# Mutating a nanobody against a carboxymuconolactone decarboxylase-like protein

The target was a carboxymuconolactone decarboxylase-like domain-containing protein from Actinomycetes.

Target sequence: MTPITSRKELAAAYQRIFAVVPPSLEVKESTYDNQGMGDVIDAIENTRMAVLEAGPMTPREVQLVQLGMCAVMAYDAGAGLHANAAIAHGATEADLLQVTQIAWVTAGAVGFNTAFTAVKNATK

Starting nanobody, numbered sequentially along the chain: EVQLQASGGGLVQPGGSLRLSCAASGITSSIYQMSWYRQAPGKQREVVATILTSGLTVYQDSVEGRFTISRDMAKNTVYLQMNSLKPEDTAVYFCNAFSDTKGYPQYWGQGTQVTVSS

Predicted structure:
Amino acid sequence: MTPITSRKELAAAYQRIFAVVPPSLEVKESTYDNQGMGDVIDAIENTRMAVLEAGPMTPREVQLVQLGMCAVMAYDAGAGLHANAAIAHGATEADLLQVTQIAWVTAGAVGFNTAFTAVKNATK
Amino acid sequence: EVQLQASGGGLVQPGGSLRLSCAASGITSSIYQMSWYRQAPGKQREVVATILTSGLTVYQDSVEGRFTISRDMAKNTVYLQMNSLKPEDTAVYFCNAFSDTKGYPQYWGQGTQVTVSS
Repeated sequence: MTPITSRKELAAAYQRIFAVVPPSLEVKESTYDNQGMGDVIDAIENTRMAVLEAGPMTPREVQLVQLGMCAVMAYDAGAGLHANAAIAHGATEADLLQVTQIAWVTAGAVGFNTAFTAVKNATK
Repeated sequence: EVQLQASGGGLVQPGGSLRLSCAASGITSSIYQMSWYRQAPGKQREVVATILTSGLTVYQDSVEGRFTISRDMAKNTVYLQMNSLKPEDTAVYFCNAFSDTKGYPQYWGQGTQVTVSS
């Protein structure tokens, strides 16, 4: 995997992986770049891309895992991002509904409600 | 709620040009990314071009240099200028928007047909 060295390359990677370039990414980039600390962003984002793309799981599988992890943490924004990304990589509504059930078994109502809200928003 | 209305499709000869428009209405202040997708018969929908509120653009390799995405912030409208059209560009084109609210909800417009044929 070639290291990402430009903000355009990073945006393209986000579009490929998540189907969205979150505004928080651009704010982070400008914030650290303005302080001469852009290397931190490069290090973090290259690590993210290596983890998400270099392993044996398909992109669909990676996003479903991240959806479940965000659900358990009650992280609404992350759950929404990963539900949308899973759909972009071929996940069905049935796949997503199974993740809500897995979240319920793992973390009870909090995990279920977080995952279910994300899934309903992504499939409406 | 955001509503997206796409227009500008049509029939053109190879080498021709078209300009697609997508107007956003409703609660549009939170829109941070707009994209054009296309779907040819029997194929999955694929992203063609994306523009961010910052003005940054990302293109699919097969259209870079031929297509240009742009936006009129005052009108909440995104455009896709399609030049040097090829038969393989034939598809239904959809506009898409992502909102910067919790969950990154996305919105889809109705498709507009682009046909490139002699």

All structures and binding changes were computed, not measured, and reflect how a structure prediction model rated each variant's interface.

## Trial 1: p.Gly103Leu

Leucine replaced Gly103 in the binder's CDR3 loop, whose contacts were unknown because the starting nanobody could not be placed reliably. Predicted binding was essentially unchanged. The placement stayed uncertain, and glycine was retained.

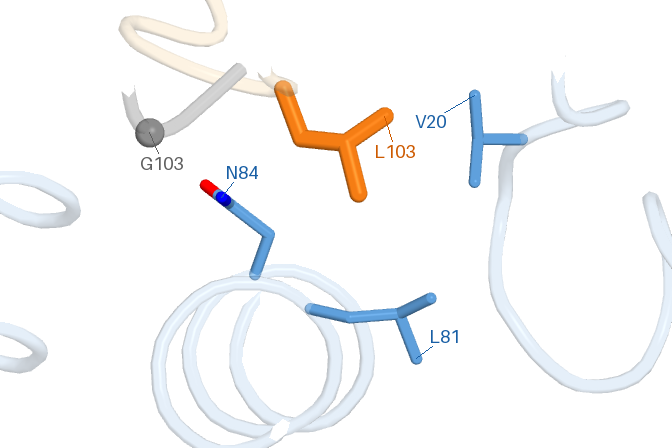
p.Gly103Leu (old side chain gray, new orange) with target Val20, Leu81 and Asn84 (blue), the old binder overlaid on the new pose. Dashes in these pictures mark polar contacts in a single prediction; the text follows the consensus of the predictions, so the two can differ.

## Trial 2: p.Leu52Lys

Leu52 in CDR2, also without known partners, became a positively charged lysine. The mutation was predicted to impair binding and was dropped. No dependable pose emerged to explain why.

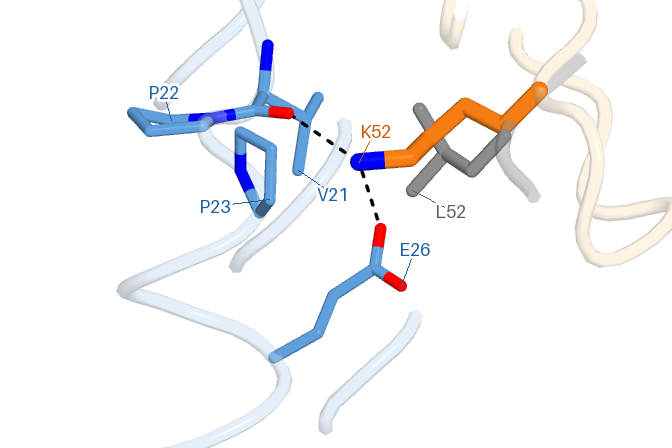
p.Leu52Lys with target Val21, Pro22, Pro23 and Glu26.

## Trial 3: p.Leu52Tyr

The same leucine became a bulkier, aromatic tyrosine. This too was predicted to impair binding, so leucine stayed. The contacts remained unresolved, but both results hinted at a preference for an aliphatic side chain.

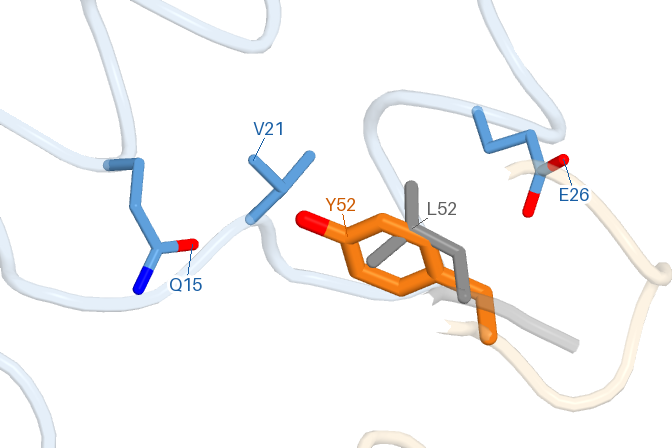
p.Leu52Tyr with target Gln15, Val21 and Glu26.

## Trial 4: p.Phe98Trp

Tryptophan replaced Phe98 in CDR3, which had no assignable contacts. Predicted binding improved, and the variant became the parent sequence. Trp98 rested against target Val20 and Pro23, suggesting that its broader ring helped anchor the binder on this hydrophobic patch.

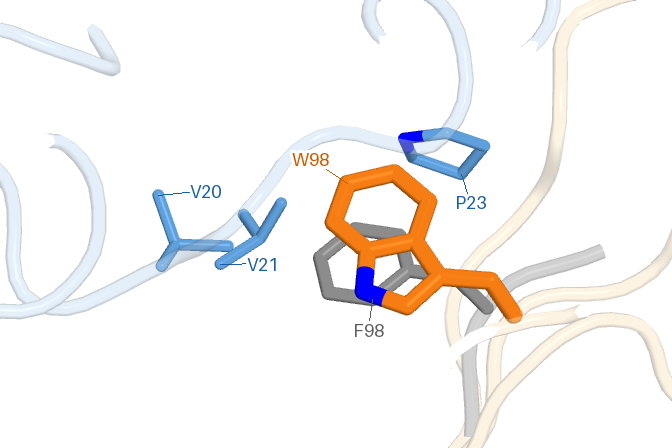
p.Phe98Trp in overlay, with target Val20, Val21 and Pro23.

## Trial 5: p.Thr101Pro

Thr101 in CDR3, which made no consistent target contact, became proline. The mutation was predicted to improve binding and was kept. Pro101 met target Pro23, while binder Tyr104 gained contacts with target Val20 and Pro22. Target Gln15 lost binder Val58 but gained a hydrogen bond from binder Gln33. Proline may have stiffened the loop in a useful shape.

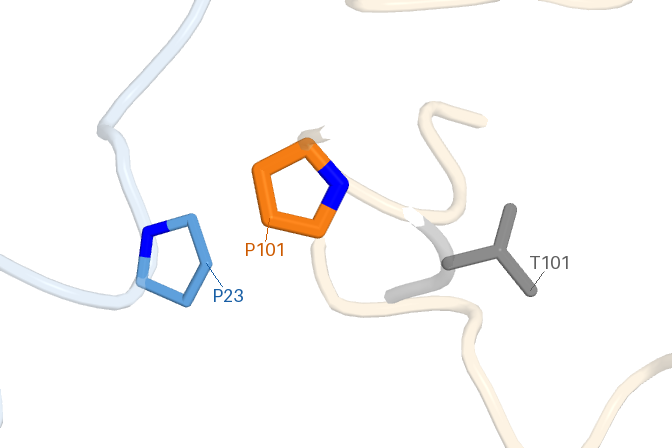
p.Thr101Pro in overlay, with target Pro23.

## Trial 6: p.Tyr104Ile

Isoleucine replaced Tyr104 in CDR3, which lay against target Val20, Pro22, Ala77, Gly80 and Leu81 and hydrogen-bonded to Asn84 through its backbone. Modelled binding was impaired, so tyrosine stayed. Ile104 held no lasting contact and the binder shifted, perhaps because a short, branched side chain could not span the same surface.

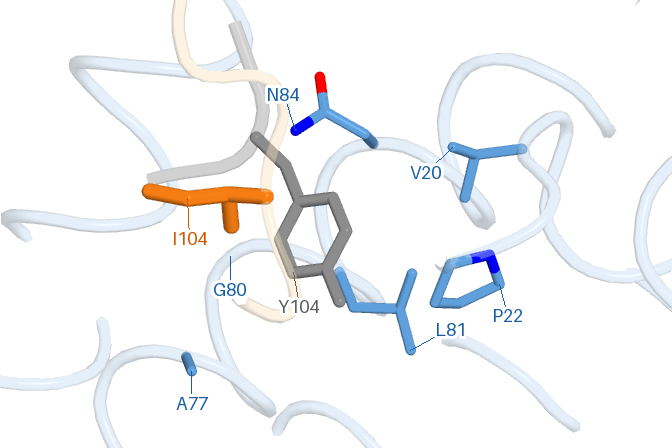
p.Tyr104Ile with target Val20, Pro22, Ala77, Gly80, Leu81 and Asn84.

## Trial 7: p.Tyr104Ala

Alanine removed the same extensively packed ring. This was predicted to impair binding and was discarded. Ala104 lost touch with the target, the pose moved, and binder Gln33 lost hydrogen bonds to target Gln15 and Ala19. The ring probably helped support contacts beyond its own.

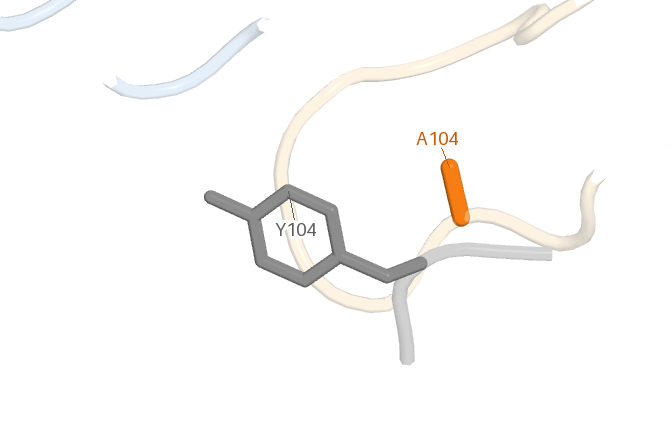
p.Tyr104Ala, with the old binder overlaid on the new pose.

## Trial 8: p.Pro101Glu

Binder Pro101, which leaned on target Pro23, became glutamate. Predicted binding was severely impaired, and proline was retained. Glu101 found no stable partner, and binder Tyr104 parted from target Val20 and Pro22. A flexible, charged residue likely suited neither the loop nor this nonpolar patch.

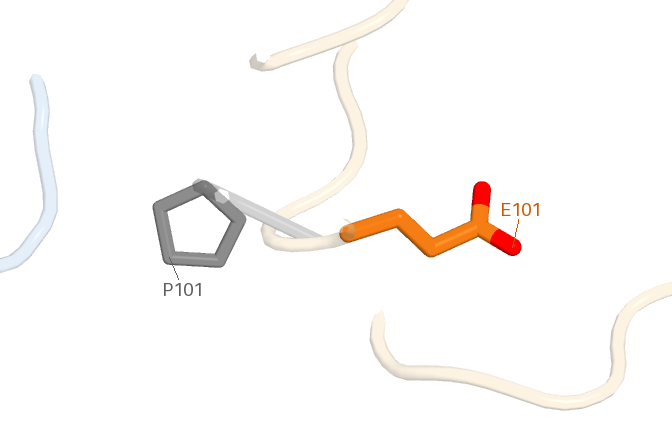
p.Pro101Glu, with the old binder overlaid on the new pose.

## Trial 9: p.Trp98Ile

Isoleucine replaced binder Trp98, which by now touched target Ala19, Val20 and Asn84 and hydrogen-bonded to the Ala19 backbone. A large predicted impairment left the parent sequence unchanged. Ile98 instead met target Pro23 in a shifted pose. Losing both the indole's breadth and its hydrogen-bond donor plausibly explained the cost.

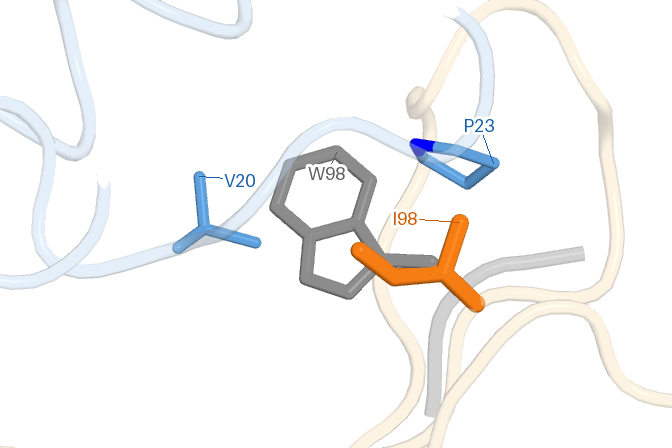
p.Trp98Ile in overlay, with target Val20 and Pro23.

## Trial 10: p.Pro105Ile

Pro105 in CDR3, with no regular target partner, became isoleucine. This was predicted to improve binding and entered the parent sequence. Ile105 reached target Asn121, although binder Tyr32 lost target Val20. The added packing, or a less constrained backbone, may have helped.

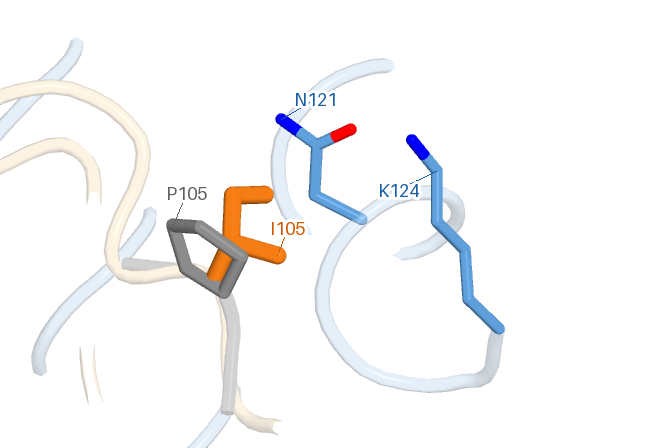
p.Pro105Ile with target Asn121 and Lys124.

## Trial 11: p.Pro101Val/p.Tyr104Ser

Valine replaced binder Pro101, beside target Pro23, and serine replaced binder Tyr104, whose partners included target Val20 and Leu81. Together they were predicted to impair binding greatly, and neither was kept. The binder moved, and neither new residue maintained contact. Loop rigidity and aromatic packing probably both suffered, though their shares could not be separated.

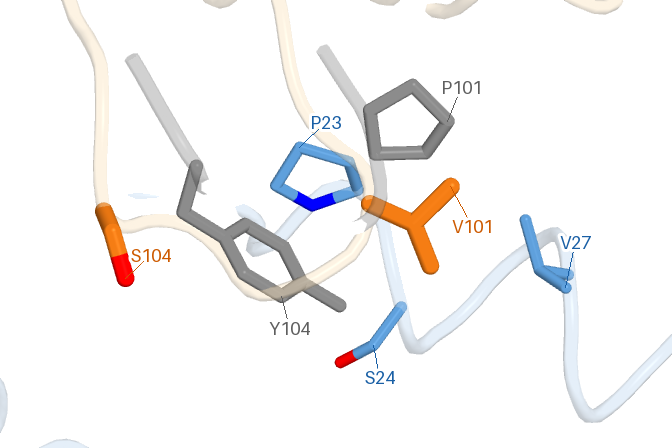
p.Pro101Val/p.Tyr104Ser in overlay, with target Pro23, Ser24 and Val27.

## Trial 12: p.Tyr32Arg/p.Val58Asp

Tyr32 in CDR1, touching target Pro23, became arginine, while Val58 in CDR2, touching target Ala11 and Ala12, became aspartate. The pair sharply impaired predicted binding and was rejected. The binder could no longer be placed reliably, possibly because one or both charges were ill suited to these nonpolar surfaces.

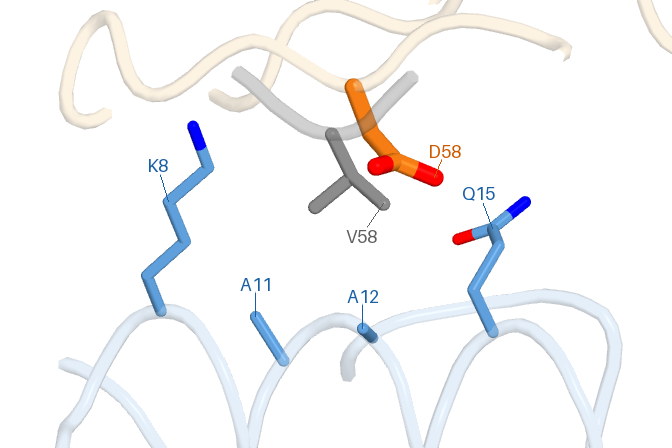
p.Val58Asp with target Lys8, Ala11, Ala12 and Gln15.

## Trial 13: p.Leu52Ile

Binder Leu52, now seated against target Val21 and Glu26, became its isomer isoleucine. Predicted binding held about level, so the parent sequence stood. Ile52 kept both partners, and binder Tyr32 regained target Val20. Similar size and hydrophobicity apparently sufficed.

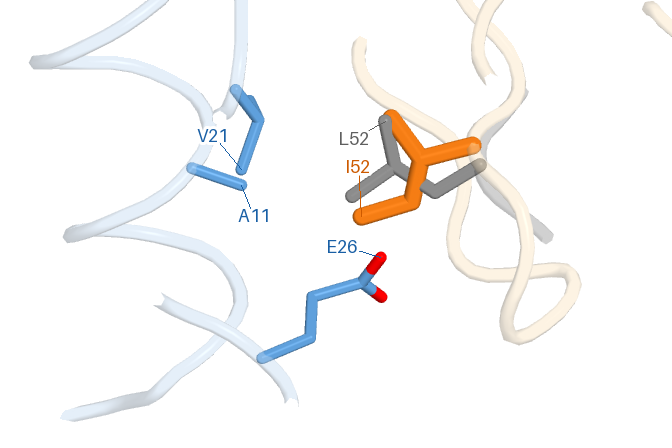
p.Leu52Ile with target Ala11, Val21 and Glu26.

## Trial 14: p.Gly103Tyr/p.Tyr107Asp

In CDR3, tyrosine replaced Gly103, which only grazed target Gly80 and Asn121, and aspartate replaced Tyr107, which had no persistent contact. The combination was predicted to improve binding, and both mutations were carried forward.

Tyr103 packed against target Asp76, and Asp107 formed a salt bridge with target Lys124. The backbones of binder Lys102 and Gln106 gained hydrogen bonds to target Ala77 and Lys124, respectively, and binder Tyr32 recovered target Val20. Packing and charge pairing may both have contributed, but neither mutation was tested alone.

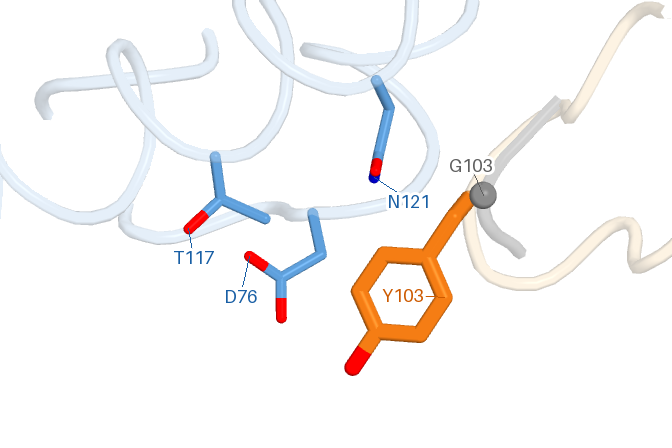
p.Gly103Tyr with target Asp76, Thr117 and Asn121.

## Trial 15: p.Tyr103Gly/p.Ile105Pro

Binder Tyr103 and Ile105, which contacted target Asp76 and Asn121 respectively, reverted to their starting identities. Computed binding was heavily impaired, and the reversions were discarded. Both contacts vanished and the pose shifted, suggesting that this stretch helped position the binder. Trial 10 implicated position 105, but the share of position 103 remained unknown.

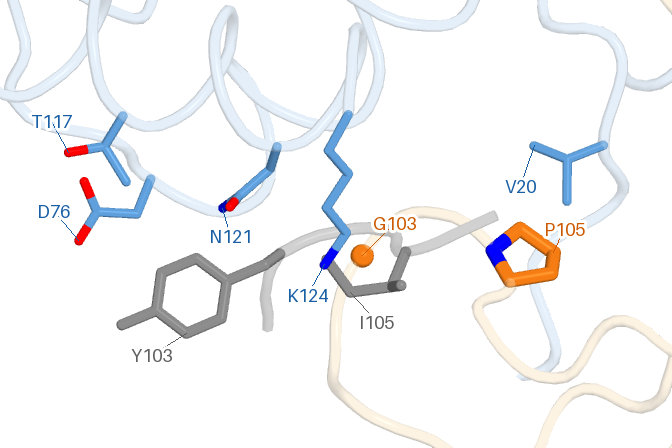
p.Tyr103Gly/p.Ile105Pro with target Val20, Asp76, Thr117, Asn121 and Lys124.

## Trial 16: p.Tyr32Leu

Leucine replaced binder Tyr32, which covered target Val20 and Pro23. The prediction was for impaired binding, so tyrosine remained. Leu32 reached only Pro23, and binder Leu56 lost target Lys8. The aromatic ring probably covered this patch more fully.

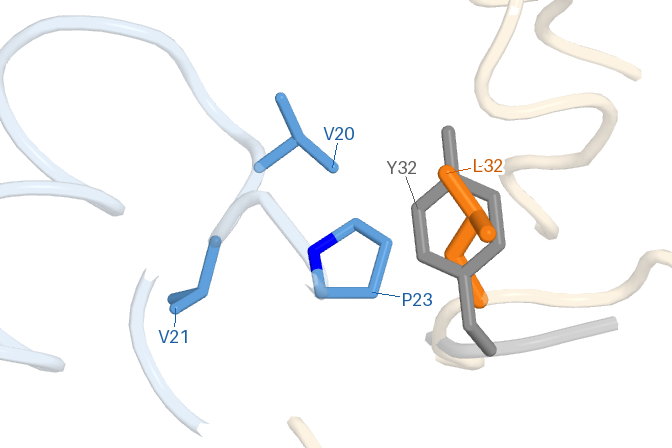
p.Tyr32Leu with target Val20, Val21 and Pro23.

## Trial 17: p.Tyr104Gly

Binder Tyr104, still nestled among target Val20, Pro22, Ala77, Gly80 and Leu81, became glycine. This was predicted to impair binding and was not adopted. Gly104 preserved the backbone hydrogen bond to target Asn84 but none of the packing, again pointing to the ring's importance.

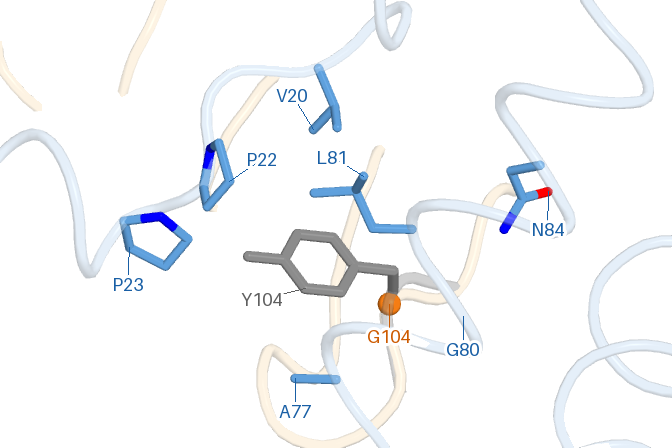
p.Tyr104Gly with target Val20, Pro22, Ala77, Gly80, Leu81 and Asn84.

## What the predictions favor

The best design came from trial 14 and carried p.Phe98Trp/p.Thr101Pro/p.Gly103Tyr/p.Pro105Ile/p.Tyr107Asp. Its predicted binding was far better than the starting nanobody's, and its interface was modelled with confidence.

Final sequence: EVQLQASGGGLVQPGGSLRLSCAASGITSSIYQMSWYRQAPGKQREVVATILTSGLTVYQDSVEGRFTISRDMAKNTVYLQMNSLKPEDTAVYFCNAWSDPKYYIQDWGQGTQVTVSS

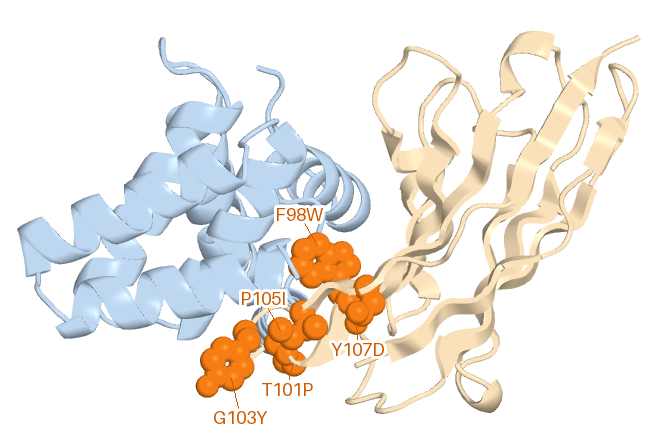
The final complex, with the target pale blue, the binder pale orange and side chains that differ from the start as orange spheres.

The predictions favor large aromatics at binder positions 32, 98 and 104, around the target's hydrophobic Ala19 to Pro23 stretch, with Trp98 also donating a hydrogen bond. They favor proline at binder position 101, isoleucine over proline at 105, and leucine or isoleucine at 52. Binder Tyr103 and Asp107 are favored as a pair, facing target Asp76 and Lys124. Binder Gln33, Tyr37 and Thr50 hydrogen-bonded to target Gln15, and binder Glu64 formed a salt bridge with target Lys8, but these positions were never varied.

The predictions argue against shrinking the aromatic anchors, replacing Pro101 with a flexible, charged residue, or putting charges at positions 32 and 58 together, where the binder meets nonpolar surface.